The target is large ribosomal subunit protein uL29 from Verrucomicrobiota.

Target sequence: MTAKEIREMSLQEIEKKLSDTRSALLSIQLKKGAATIEKSSSIREQRRDIARMETILLQKKRAHVTEGSVS

Starting antibody Fv, numbered sequentially along each chain: VH: EVKLLESGGGLVQPGGSQKLSCAASGFTFSFNVYSWVRQAPGKGLEWIGEIIIAFDDINYTPSLKDKFIISRDNAKNTLYLQMSKVRSEDTALYYCARTLGLAMDYWGQGTTLTVSS VL: DIVMTQAAFSNPVTLGTSASISCRSSKSLQLDDGPAQLYWYLQKPGQSPQLLIYQASNRASGVPDRFSSSGSGTDFTLRISRVEAEDVGVYYCAQDLQVPVTFGGGTKLEIK

Backbone model:
Amino acid sequence: MTAKEIREMSLQEIEKKLSDTRSALLSIQLKKGAATIEKSSSIREQRRDIARMETILLQKKRAHVTEGSVS
Amino acid sequence: EVKLLESGGGLVQPGGSQKLSCAASGFTFSFNVYSWVRQAPGKGLEWIGEIIIAFDDINYTPSLKDKFIISRDNAKNTLYLQMSKVRSEDTALYYCARTLGLAMDYWGQGTTLTVSS
Amino acid sequence: DIVMTQAAFSNPVTLGTSASISCRSSKSLQLDDGPAQLYWYLQKPGQSPQLLIYQASNRASGVPDRFSSSGSGTDFTLRISRVEAEDVGVYYCAQDLQVPVTFGGGTKLEIK
């Protein structure tokens, strides 16, 4: 996911996507088969997606509280 | 404002150790991905490694793994790069960069390490 | 490690004309149906690098639409239409598909 796509989502949509992504990441990690470069790259990408969403979610929450208007 | 400020560079003797800092402000430190990248004089960019803060997941360029240690202090919103056994080829401008959902989309100004002969 | 290859210099261009910068990877930068994990950075003289293009074709925030990028798999091209004086610098491609993240050697854009 891109930062642009996440910024276009509502707070509720981001929270749902975070929950779904964390569940998907846990599921992959619990499957302890042979590690591949593709599996390791997918785990890394999902971890980075979670970081993106958490950061943007916090920014959106601050904008709603601090300014009192859409910004 | 988002800001990244590297520090701790300077002159170091060969074989010595040095610790660089990257102070982050204007965004939530604990959710971000940070990278260290260096650039020797007149040369290109070389990725050293990254930390995915929320997972304490640290990855290095394999050939540099014995030379560098990435760490952080969440209370100070600060990223570190510890260097050991420095050599002249470690002379470079050292950048920290934030990865916010995109590759390295925000870079600091860099701090220069010079290894004397 | 994925090797990223660029020519060190572009052909010199006249202001207001187009420039193209090529990048080749030693391995496909796409996972299945996802976007290629190819990135372009510009380092202007005396400045830190700045992100221009992410995931092969998307312009970063604040980047003029005269910058565009195309390509897939292992071959990628950055195109600059209507080159301006402020476009002078070194252009790096990078892959972020797998660790270690690797850069091309950089291509210096020259103005006639």

All structures and binding effects described here are computed predictions, not measurements.

## Trial 1: Leu102

What happens when heavy-chain Leu102, in CDR-H3, changes to Glu?

Result: Predicted affinity rises, and this becomes the baseline. Leu102 only grazes the target's Arg48 and Arg52, and Glu102 only grazes its Ala3, so direct contacts do not explain the gain. An acid plausibly suits these positively charged surroundings better than a hydrocarbon does.

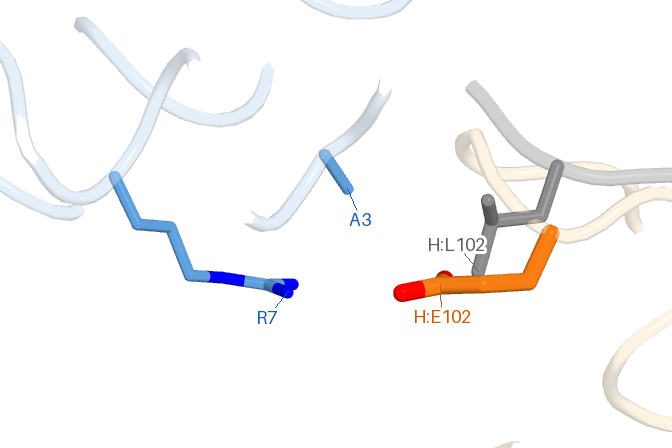
Heavy-chain Leu102 to Glu, with the old side chain gray, the new one orange, and target Ala3 and Arg7 blue. These views use one predicted model apiece and draw its polar contacts as dashes; the text goes by what most predictions agree on, which may be fewer bonds.

## Trial 2: Ile52 and Glu102

How does the design respond to heavy-chain Ile52 to Val together with Glu102 to Thr?

Result: It is predicted to bind far more weakly, so the baseline stays. Ile52 lies against target Arg47 and Arg48, while the variant cannot be placed reliably. Val is a carbon shorter and Thr lacks the negative charge, and either loss could be responsible.

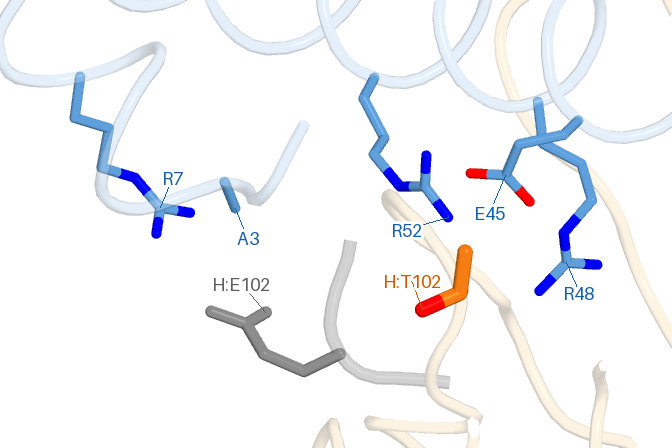
Heavy-chain Glu102 to Thr, overlaid on the baseline pose, with target Ala3, Arg7, Glu45, Arg48 and Arg52.

## Trial 3: Val33 and Phe55

What if heavy-chain Val33 and Phe55 both become Trp?

Result: The pair is predicted to weaken binding and is dropped. Phe55 nestles against target Leu25, Arg47 and Ile50, and Val33 brushes target Arg48 and Ala51. The variant's binding geometry is uncertain, but a bulky indole ring might crowd either site.

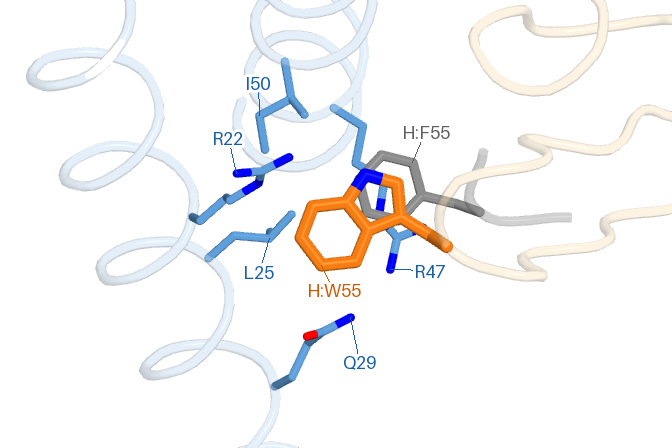
Heavy-chain Phe55 to Trp, with target Arg22, Leu25, Gln29, Arg47 and Ile50.

## Trial 4: Glu102

What does heavy-chain Glu102 to Tyr do?

Result: Predicted affinity falls, and Glu stays. Glu102 has only a faint contact with target Ala3 to lose, and the Tyr variant gives no dependable structure. Since Glu outperforms both Leu and Tyr, its charge probably counts for more here than hydrophobic surface.

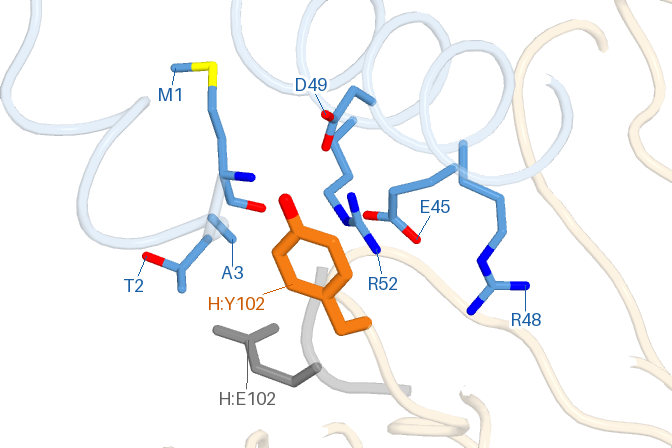
Heavy-chain Glu102 to Tyr, overlaid on the baseline pose, with target residues including Thr2, Ala3, Arg48 and Arg52.

## Trial 5: Val33 and Phe55

How do heavy-chain Val33 to Asn and Phe55 to Leu fare together?

Result: The variant is predicted to bind worse and is set aside. Its placement is unclear. Leu may cover target Leu25, Arg47 and Ile50 less fully than the Phe ring, while Asn brings a polar amide near target Ala51. This trial cannot separate the two effects.

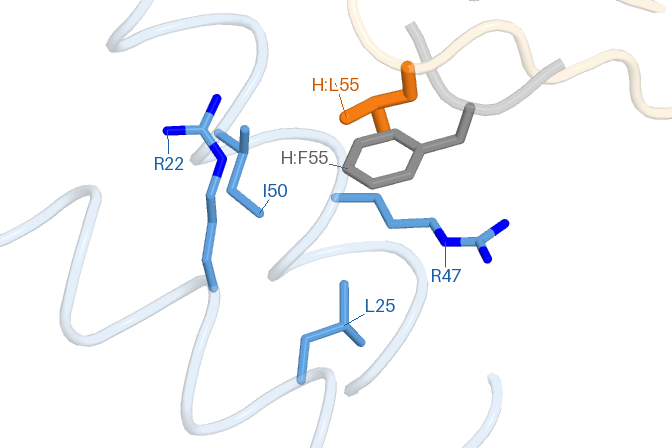
Heavy-chain Phe55 to Leu, with target Arg22, Leu25, Arg47 and Ile50.

## Trial 6: Leu100

What follows from changing heavy-chain Leu100, in CDR-H3, to Phe?

Result: Predicted affinity is about the same, so Leu remains. Leu rests against target Arg52 and Thr55, whereas Phe keeps only Thr55. Heavy-chain Asn32 also loses its hydrogen bond to target Thr55, and light-chain Tyr54 its contact with target Thr2, at no evident net cost.

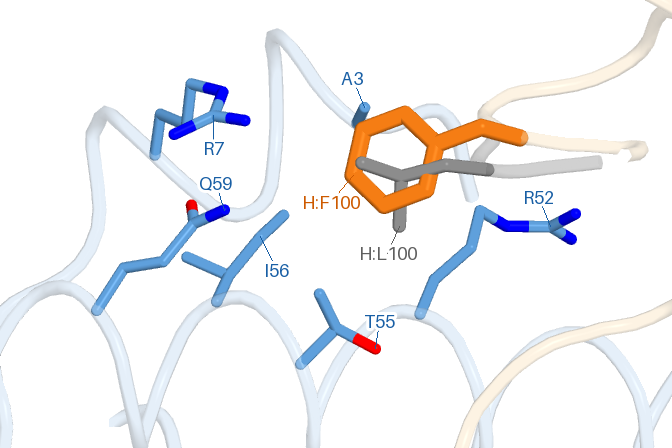
Heavy-chain Leu100 to Phe, with target residues including Arg7, Arg52 and Thr55.

## Trial 7: Phe55

What is the effect of heavy-chain Phe55 to Glu, in CDR-H2?

Result: Predicted affinity falls sharply, and the baseline holds. The ring that meets target Leu25, Arg47 and Ile50 is gone, and no trustworthy pose emerges. An acid may look attractive beside an arginine, but this patch appears to call for nonpolar packing.

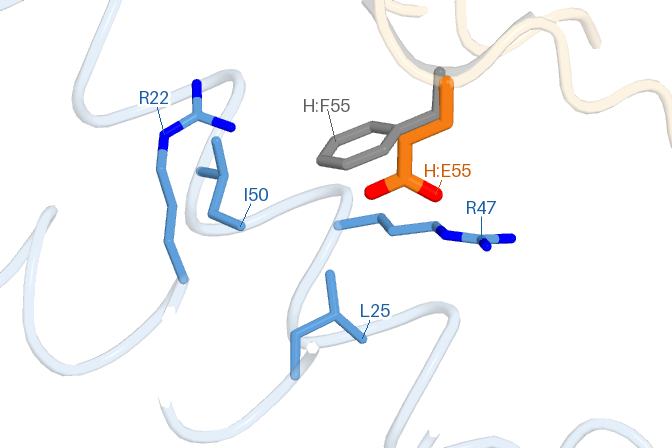
Heavy-chain Phe55 to Glu, overlaid on the baseline pose, with target Arg22, Leu25, Arg47 and Ile50.

## Trial 8: Phe55

How does heavy-chain Phe55 to Leu behave on its own?

Result: The design is predicted to bind far worse, and Phe is retained. The new contacts cannot be read reliably, but hydrophobicity alone seems insufficient. A flat ring of Phe's size probably fits best against target Leu25, Arg47 and Ile50. The milder loss alongside Val33 to Asn is unexplained.

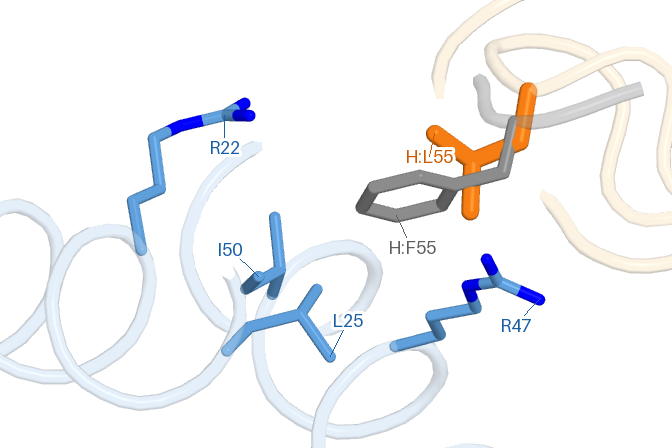
Heavy-chain Phe55 to Leu, overlaid on the baseline pose, with target Arg22, Leu25, Arg47 and Ile50.

## Trial 9: Asp57

What happens when heavy-chain Asp57, in CDR-H2, is lengthened to Glu?

Result: Predicted binding is essentially unchanged, and Asp stays. Asp forms salt bridges with target Lys39 and Arg47, while Glu keeps only the Arg47 bridge and packing. Elsewhere, light-chain Asp96 gains a backbone hydrogen bond to target Arg44, as heavy-chain Asn32 and Ile52 lose contact with target Thr55 and Arg48, respectively. Either acid apparently serves.

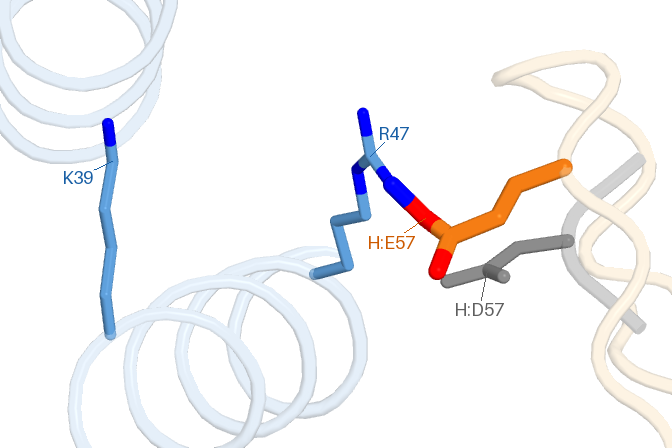
Heavy-chain Asp57 to Glu, with target Lys39 and Arg47.

## Trial 10: Asn32

What does heavy-chain Asn32 to Gly do in CDR-H1?

Result: The variant is predicted to bind more tightly and becomes the baseline. Asn's hydrogen bond to target Thr55 disappears and Gly makes no lasting contact, but heavy-chain Phe27 now leans on target Gln59. Glycine's flexibility may let the loop settle more favorably against the helix.

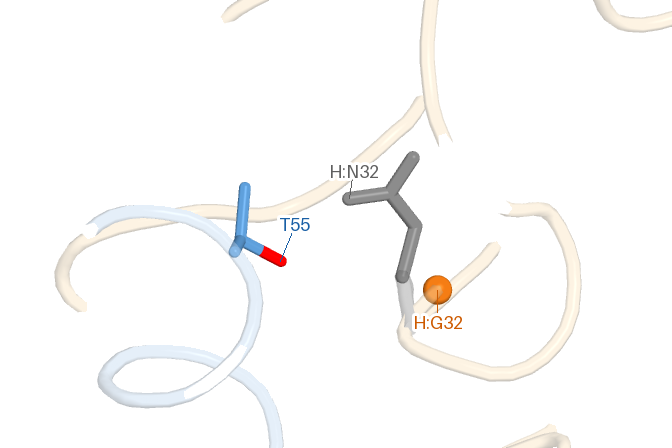
Heavy-chain Asn32 to Gly, with target Thr55.

## Trial 11: Asp57

How does the design respond to heavy-chain Asp57 to Phe?

Result: The mutation is predicted to weaken binding greatly and is discarded. Asp pairs with target Arg47, and the Phe variant has no well-defined pose. Because Glu is tolerated here, the lost salt bridge is a likely cause, though the ring's bulk may contribute.

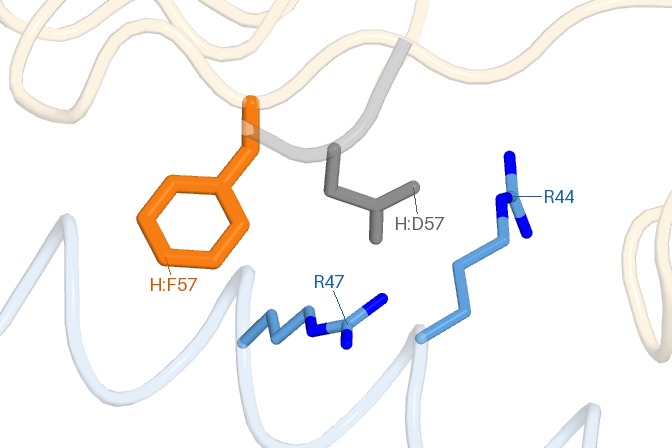
Heavy-chain Asp57 to Phe, with target Arg44 and Arg47.

## Trial 12: Phe31 and Asp57

What comes of combining heavy-chain Phe31 to Arg with Asp57 to Glu?

Result: Predicted affinity holds roughly level, leaving the baseline in place. Phe31 lies against target Glu54 and Leu58, whereas Arg adds a salt bridge to the first and lets go of the second. Glu57 keeps the bridge to target Arg47 but loses the packing. These gains and losses may cancel.

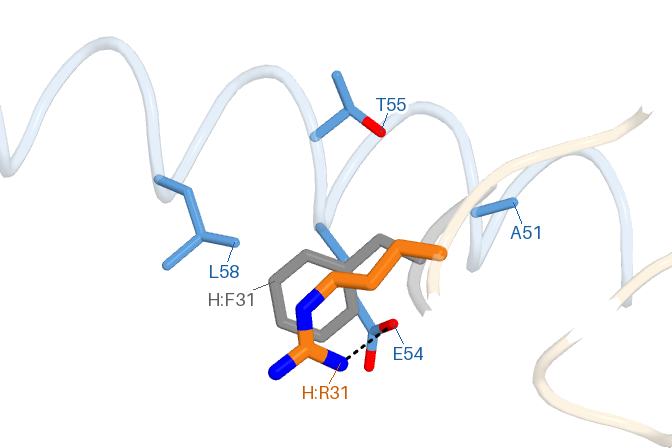
Heavy-chain Phe31 to Arg, with target Ala51, Glu54, Thr55 and Leu58.

## Trial 13: Thr28 and Phe55

What if heavy-chain Thr28 and Phe55 both become Asp?

Result: Predicted affinity falls steeply, and neither mutation is kept. Thr28 only skims target Leu58, while Phe55 sits firmly on the target's Leu25 and Ile50 patch. The variant cannot be positioned with confidence. Losing the ring fits the earlier declines, but a charge beside Leu58 could also hurt.

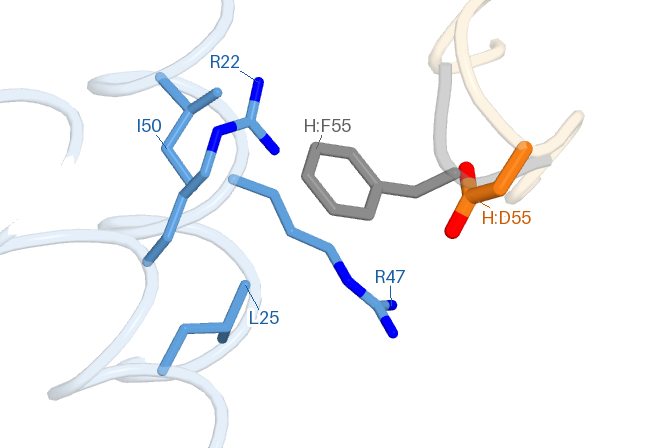
Heavy-chain Phe55 to Asp, overlaid on the baseline pose, with target Arg22, Leu25, Arg47 and Ile50.

## Trial 14: Thr28 and Phe31

How do heavy-chain Thr28 to Ile and Phe31 to Leu fare together?

Result: The design is predicted to bind better, and both mutations enter the baseline. Ile28 turns a glancing contact with target Leu58 into nonpolar packing. Leu31 stays on target Glu54 but gives up Phe's contact with Leu58, and heavy-chain Glu102 gains a backbone hydrogen bond to target Arg48. The two new side chains may share the helix surface better, though neither can be credited alone.

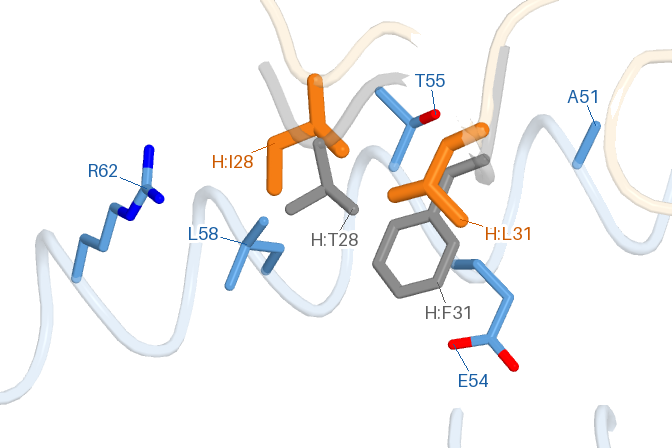
Heavy-chain Thr28 to Ile and Phe31 to Leu, with target Ala51, Glu54, Thr55, Leu58 and Arg62.

## Trial 15: Ala54 and Leu100

What is the effect of heavy-chain Ala54 to Arg together with Leu100 to Phe?

Result: The pair is predicted to strengthen binding and is carried forward. Where Ala makes no stable contact, Arg lies against target Glu54 and forms a salt bridge with it, despite approaching the like-charged target Arg22. Phe100 keeps Leu's contact with target Thr55 and adds target Arg7. Light-chain Gln98 picks up target Ile37, while heavy-chain Phe27 leaves target Thr55. Phe100 alone is neutral in trial 6, which points toward Arg54, but the baseline differs and Arg54 is never tested separately.

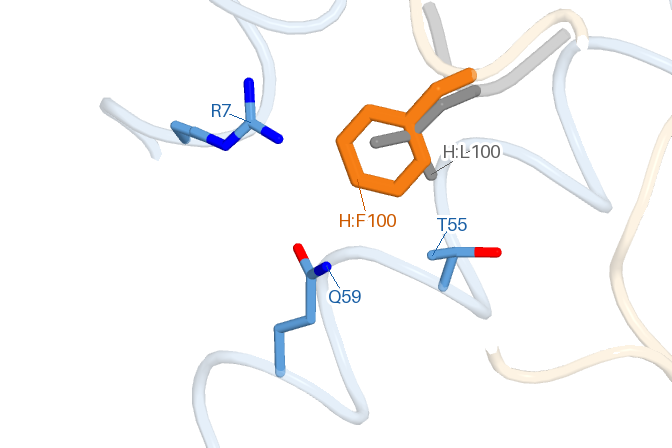
Heavy-chain Leu100 to Phe, with target Arg7, Thr55 and Gln59.

## The resulting design

The best design overall comes from trial 15 and is predicted to bind far more tightly than the start. It carries heavy-chain Thr28 to Ile, Phe31 to Leu, Asn32 to Gly, Ala54 to Arg, Leu100 to Phe and Leu102 to Glu.

Final sequence: VH: EVKLLESGGGLVQPGGSQKLSCAASGFIFSLGVYSWVRQAPGKGLEWIGEIIIRFDDINYTPSLKDKFIISRDNAKNTLYLQMSKVRSEDTALYYCARTFGEAMDYWGQGTTLTVSS VL: DIVMTQAAFSNPVTLGTSASISCRSSKSLQLDDGPAQLYWYLQKPGQSPQLLIYQASNRASGVPDRFSSSGSGTDFTLRISRVEAEDVGVYYCAQDLQVPVTFGGGTKLEIK

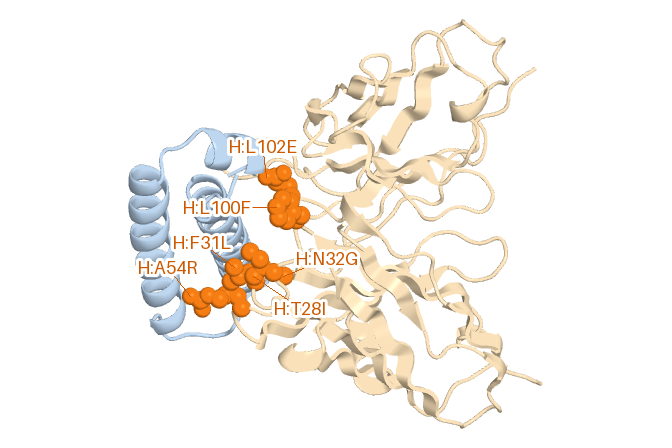
The whole final complex, with the target pale blue, the binder pale orange and the side chains that differ from the start as orange spheres.

The predictions favor acids facing the target's arginine-rich helix. Heavy-chain Glu50 and light-chain Asp96, neither of them varied, pair with target Arg44 and Arg48. Heavy-chain Asp57, for which Glu also serves, pairs with target Arg47, and heavy-chain Glu102 bridges to target Arg52 in the final model.

They also favor well-fitted nonpolar contacts, above all heavy-chain Phe55 on target Leu25, Arg47 and Ile50. Further along the helix, the preferred heavy-chain combination has Ile28 on target Leu58, Leu31 and Phe100 around target Thr55, a flexible Gly32, and a basic Arg54 opposite target Glu54.

The heavy-chain changes to avoid, by these predictions, are replacing Phe55, even with Leu, and trading the acid at position 57 or 102 for a bulky uncharged side chain.